Client: The target is a helix-turn-helix transcriptional regulator from Microbacteriaceae.

Target sequence: MMNQTSTKGHMMDDLLTIDEVCATFGFNRQRLAKMRWLGGDATPPFLKLSRTDIRYARADVLAWLDSRRMTSTVAAA

Starting nanobody, numbered sequentially along the chain: QVQLQESGGGLVQAGGSLRLSCAASGNTFSINTMGWYRQAPGKEREFVAAIIRSGSTYYADSVKGRFTISRDNAKNTVYLQMNSLKPEDTAVYYCASNGHKYWGQGTQVTVSS

This is the structural model for those sequences.
């Protein structure tokens, strides 16, 4: 069975939909939306390709997660 | 940290062409996505085009078929070739990297009818 049952392959440079980001990185969809509304460092960088099409570059999400881990470690110190 | 500098804006007649450039400097190894956004007076900034590290390109519906984004990795420069320009394309065009984390200062494009 074809694409309905396949495990999605992910490349380092692809653009992900909101659902793909949630599935890949474990984000909650509603929380991601709140993070975008807050803006700044509260959200991974995103592209708004249209009113209804928000995408995230995989590498940007990974870099953002790394920066939060470093920021959280420094701030807790 | 990345610095972005746009160039190539100006005044052009409807139906004409312009090529915008965006030169990146600083920690350019951290750049994954480069793109163009634009803002007309009284309107929200809107997405125009993006190119990711693999070379895949993405365009807003309003510019598909008329605009082409490209990248010269040796120069750390992204280009926006704008053809068949319309008065509706009049805006300040901003270069951005990694979505909208780093921004240039903008370059004015004015299309006269």
């Amino acid at each position: 069975m074809m694409n309905q049952t396949s495990t999605k392959g992910h490349m380092m440079d692809d653009l992900l939909t909101i659902d793909e980001v949630c599935a890949t990185f474990g984000f909650n969809r509603q929380r991601l939306a709140k993070m975008r509304w807050l803006g700044g460092d509260a959200t991974p960088p995103f592209l708004k390709l249209s009113r209804t099409d928000i995408r995230y570059a995989r590498a940007d999400v990974l870099a953002w997660l790394d920066s939060r881990r470093m920021t959280s470690t420094v701030a807790a110190a | 940290q990345v610095q972005l500098q746009e160039s190539g804006g100006g005044l052009v007649q409807a139906g004409g062409s312009l090529r915008l450039s965006c030169a990146a400097s600083g920690n350019t190894f951290s750049i994954n996505t480069m793109g163009w956004y634009r803002q007309a007076p009284g309107k929200e900034r809107e997405f125009v085009a993006a190119i990711i590290r693999s070379g895949s390109t993405y365009y807003a519906d309003s510019v598909k078929g008329r605009f082409t984004i490209s990248r010269d990795n040796a120069k750390n420069t992204v280009y926006l070739q704008m053809n068949s320009l319309k008065p509706e394309d009049t805006a300040v065009y901003y270069c951005a990297s990694n979505g909208h984390k780093y921004w240039g200062q903008g370059t004015q494009v004015t299309v006269s009818s």

Consultant: Every structure and outcome here is a computed prediction, with no measured affinity behind it.

Client: What does I52H do in the nanobody's CDR2, where I52 has no steady target contact?

Consultant: It ranks lower than the start, which remains the incumbent. No reliable pose emerges, so contacts cannot say why.

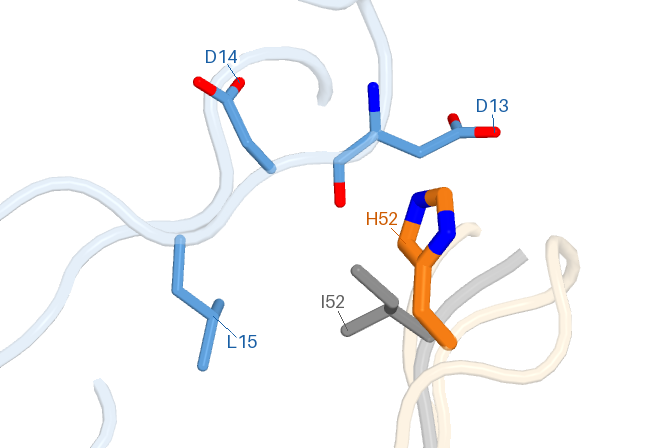
I52H overlaid on the earlier pose near target D13, D14 and L15, with the old side chain gray, the new orange and the target blue. These views use one predicted model apiece and draw its polar contacts as dashes; some don't hold up in repeat predictions, and the text doesn't count them.

Client: And N32H with Y58S? N32 in CDR1 has no lasting contact, while Y58 in CDR2 rests against target L15.

Consultant: Computed binding goes down, and the placement is uncertain. Losing the ring against L15 may matter, but neither substitution is isolated.

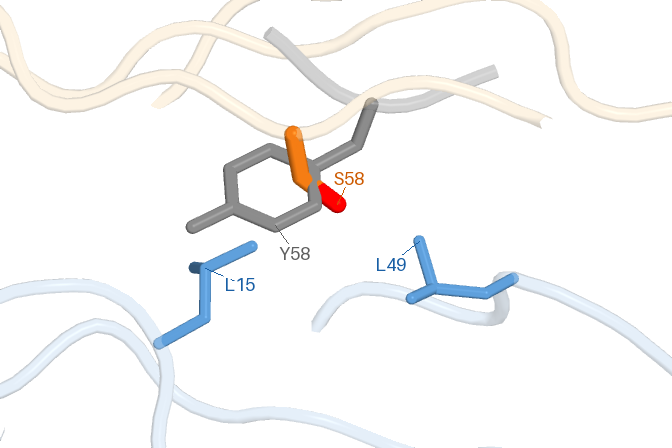
Y58S beside target L15 and L49.

Client: Suppose Y58S comes with N32L and G99N? G99, in CDR3, grazes target F46.

Consultant: That variant is inferior by the score, with no trustworthy pose to explain it.

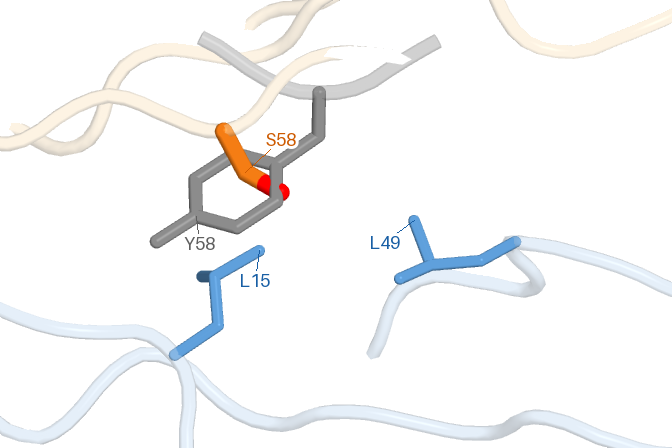
Y58S, shown with target L15 and L49.

Client: What about H100Q alone? This CDR3 histidine has no consistent partner.

Consultant: It is predicted to be harmless but no real help, so it is not kept. The pose shifts, Q100 lies against target K48, and framework E44 forms a salt bridge with target R51. New contacts need not mean a better rank.

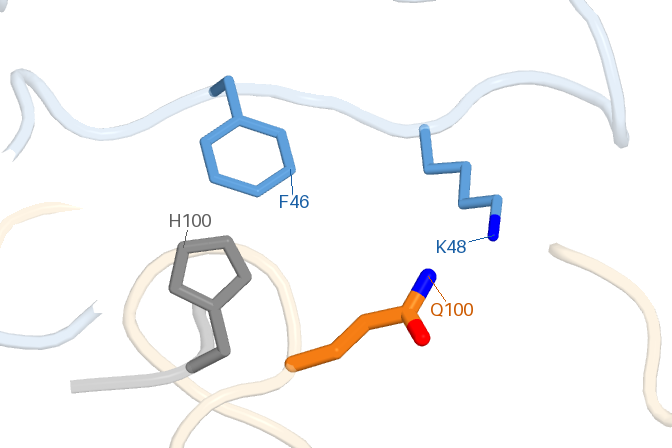
H100Q near target F46 and K48.

Client: How do I52K, Y58T and H100W fare? Of the old residues, only Y58 has a steady contact, with target L15.

Consultant: Together they are expected to reduce affinity. The complex is too uncertain to single out a cause.

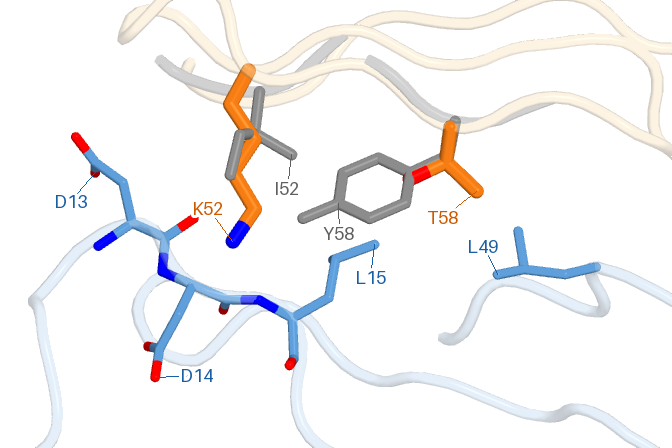
Y58T and I52K overlaid on the earlier pose by target D13, D14, L15 and L49.

Client: And I52V, R53S and G99M? Neither CDR2 residue holds the target, and G99 just brushes its F46.

Consultant: The rank is essentially unchanged, and the start stays. In a shifted pose, V52 skims target A57, M99 skims target G40, and S53 finds no partner. Such light contacts probably add little.

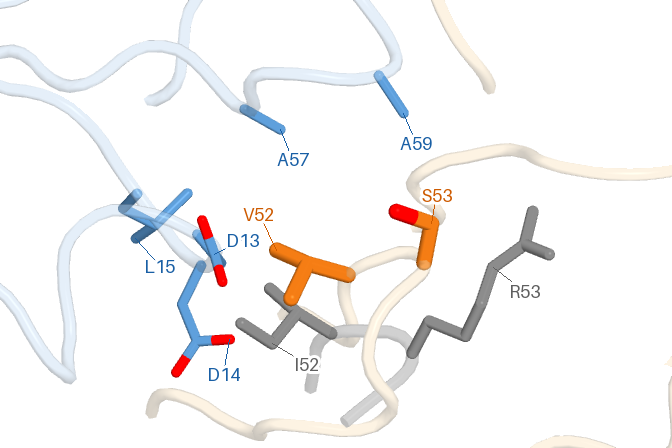
I52V and R53S with target D13, D14, L15, A57 and A59.

Client: What of S54V in CDR2, with Y58T and H100M? S54 and H100 lack stable contacts, and Y58 leans on target L15.

Consultant: Computed binding goes up sharply, making this the incumbent. The pose shifts, and M100 hydrogen-bonds backbone to backbone with target F46 while nestling against F46, L47 and K48. T58 meets target M11 and L15, and V54 grazes target D14. Elsewhere, nanobody N32 contacts target D60, S56 hydrogen-bonds to target D14, and K101 forms a salt bridge with target D41. Flexible, nonpolar methionine plausibly suits the start of the target's strand, though the credit belongs to the whole set.

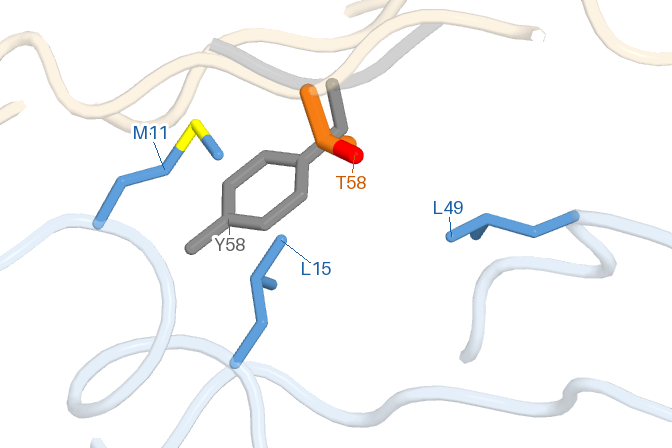
Y58T among target M11, L15 and L49.

Client: From there, what about S56R and M100H? S56 in CDR2 bonds to target D14, and M100 lies along target F46 to K48.

Consultant: The pair ranks far lower and has no dependable pose. Giving up the methionine's fit is a possible cause, but the arginine could also contribute.

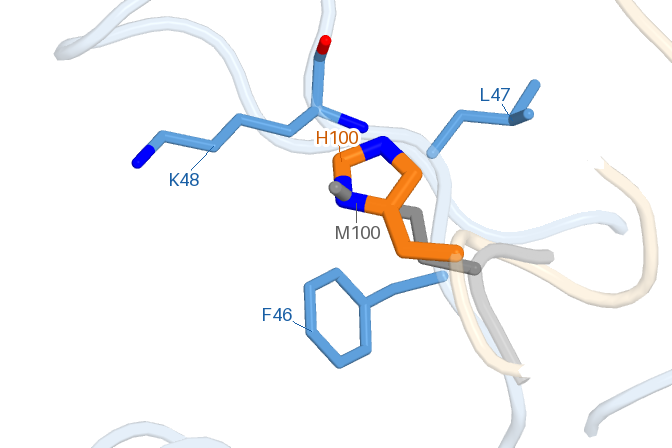
M100H beside target F46, L47 and K48.

Client: And S56K alone, replacing that serine bonded to target D14?

Consultant: It is predicted to be helpful and is carried forward. K56 rests against D14 in place of the hydrogen bond, while nanobody N32 gains a hydrogen bond to target D13 and I52 settles against D13 too. A positive charge likely suits these neighboring aspartates, although no salt bridge appears.

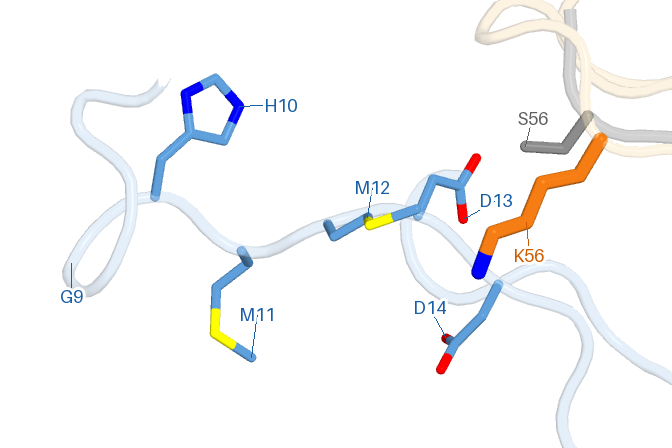
S56K beside the target stretch from G9 to D14.

Client: How about V54I, N98T and G99N? V54 lightly touches target D13, while in CDR3 N98 brushes target P45 and G99 brushes P45, F46 and L47.

Consultant: These are far inferior by the score, without a credible pose. Perhaps a side chain at 99 crowds the approach to F46 in this arrangement, but the combination leaves that open.

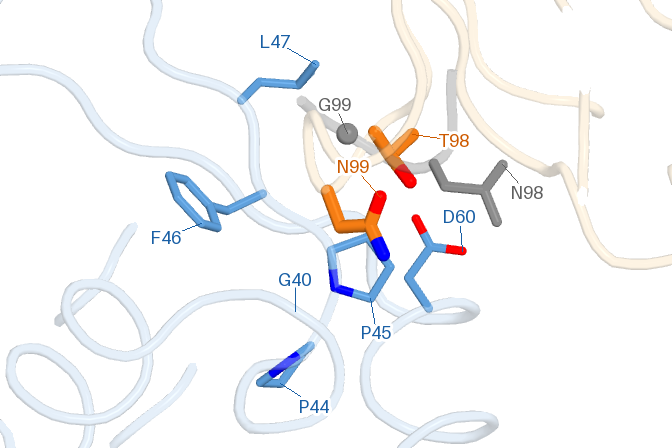
G99N and N98T overlaid on the earlier pose near target G40, P44 to L47, and D60.

Client: What happens with A50M and M100D? A50 in CDR2 sits against target L47, and M100 against target F46 to K48.

Consultant: Expected affinity falls steeply, and no clear placement survives. Aspartate could be costly against nonpolar F46 and L47, or methionine too bulky at 50.

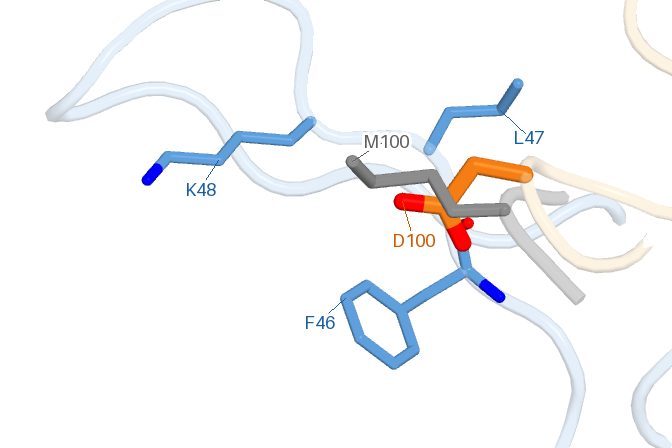
M100D with target F46, L47 and K48.

Client: And T33L with I52V? T33 in CDR1 skims target A57 and D60, and I52 now contacts target D13 and L15.

Consultant: This variant ranks much lower. Nanobody L33 and framework F47 both reach target L47, but V52 only grazes target A57, and N32 loses its hydrogen bond to target D13. The added nonpolar contact apparently cannot repay the looser hold around D13.

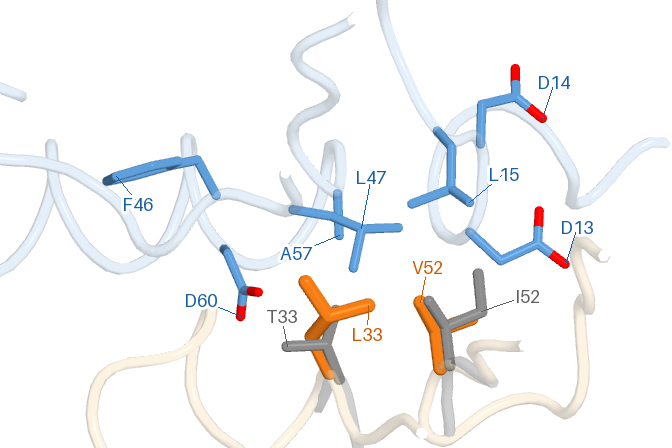
T33L and I52V amid target D13 to L15, F46, L47, A57 and D60.

Client: What about I52H, K56H and G99D? The old residues meet target D13 and L15, meet D14, and brush P45 to L47, respectively.

Consultant: They are predicted to be very harmful, leaving the pose unresolved. Trading lysine for mostly neutral histidine and adding an acid may suit this aspartate-rich site poorly.

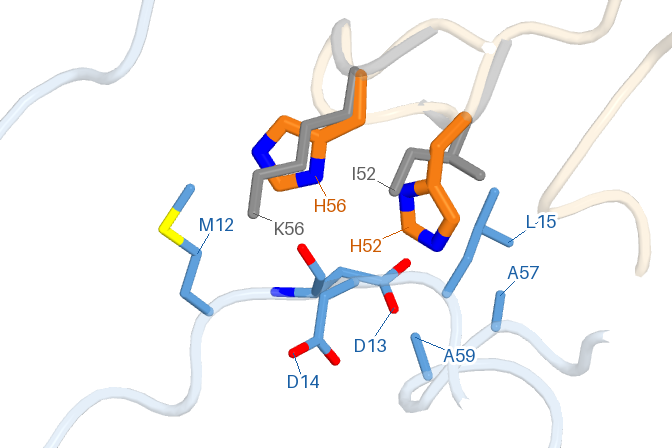
K56H and I52H overlaid on the earlier pose near target M12 to L15, A57 and A59.

Client: And M100L with K101F in CDR3? M100 lines target F46 to K48, and K101 pairs with target D41.

Consultant: Computed binding goes down a long way, with no convincing pose. Phenylalanine cannot make the salt bridge, a plausible cost, so whether leucine alone could serve at 100 is unknown.

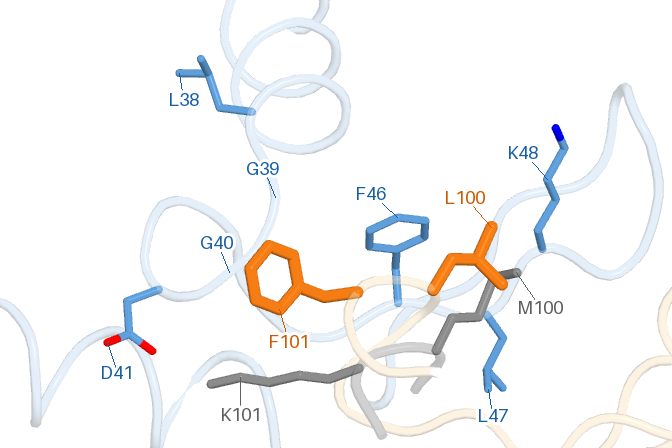
M100L and K101F near target L38 to D41 and F46 to K48.

Client: Suppose T33Y accompanies K101Q? T33 lightly meets target A57 and D60, and K101 bridges to target D41.

Consultant: The variant falls well below the incumbent in rank and cannot be placed reliably. Losing the charge at 101 may again be responsible, though tyrosine might also crowd position 33.

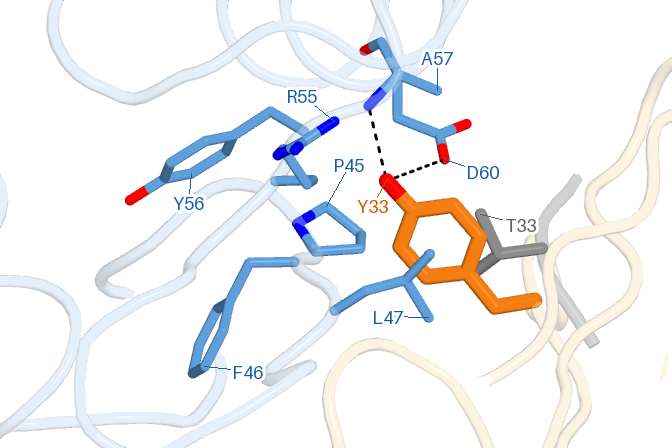
T33Y surrounded by target P45 to L47, R55 to A57, and D60.

Client: How do I52L and T58S compare? I52 rests on target D13 and L15, and T58 on L15.

Consultant: They are superior by the score, and both are kept. L52 spreads across target D13, D14, L15 and A57, while S58 only brushes target L15 and L49, and nanobody A50 loses contact with target L47. Leucine's different branching may fit well enough to offset those losses, though neither substitution is tested alone.

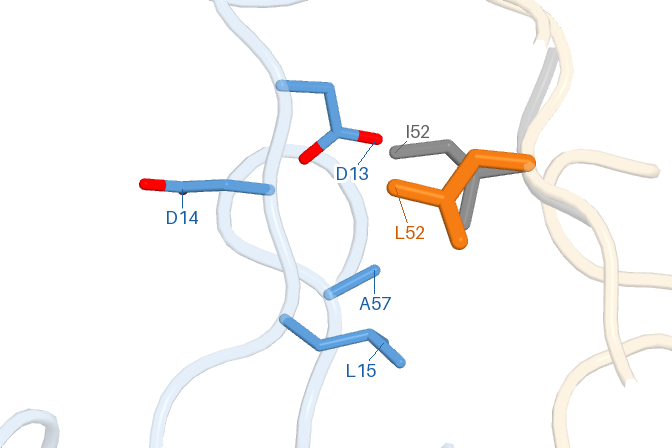
I52L against target D13, D14, L15 and A57.

Client: What does V54A do, given that V54 now lies against target M11 and D13?

Consultant: It is expected to reduce affinity, so valine stays. A54 has no steady contact, suggesting that alanine is too short to reach this loop.

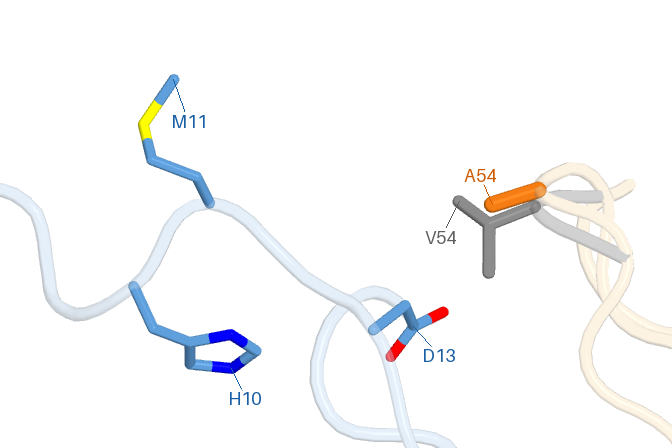
V54A near target H10, M11 and D13.

Client: Which design is best overall?

Consultant: The one carrying I52L, S54V, S56K, Y58S and H100M. It ranks far higher than the start, and its interface is predicted with confidence.

Final sequence: QVQLQESGGGLVQAGGSLRLSCAASGNTFSINTMGWYRQAPGKEREFVAAILRVGKTSYADSVKGRFTISRDNAKNTVYLQMNSLKPEDTAVYYCASNGMKYWGQGTQVTVSS

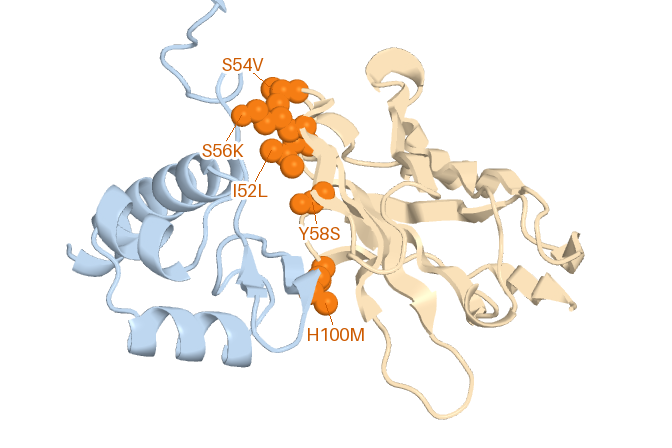
The final complex, with the target pale blue, the nanobody pale orange and side chains that differ from the start as orange spheres.

Client: So what does this target want from a binder?

Consultant: The predictions favor holding two patches. At the target's M11 to L15 loop, they favor nonpolar side chains with enough reach, nanobody L52 and V54, alongside partners for the aspartates. In the final model, K56 lies against target D14 and hydrogen-bonds to the backbone of D13, while N32 hydrogen-bonds to target D13 and D60. Position 58 can be small in this pose.

At the target's F46 to L49 stretch, they favor methionine at nanobody position 100, with its backbone bond to F46, and lysine at 101 to pair with target D41. The framework adds F47 against target L49 and E44 paired with target R51.

The clearest things to avoid are alanine at 54 and, in the starting design, histidine at 52. Replacing M100 or K101, or enlarging T33, A50 or G99, also looks unfavorable once this pose is established, though that evidence comes only from combined substitutions.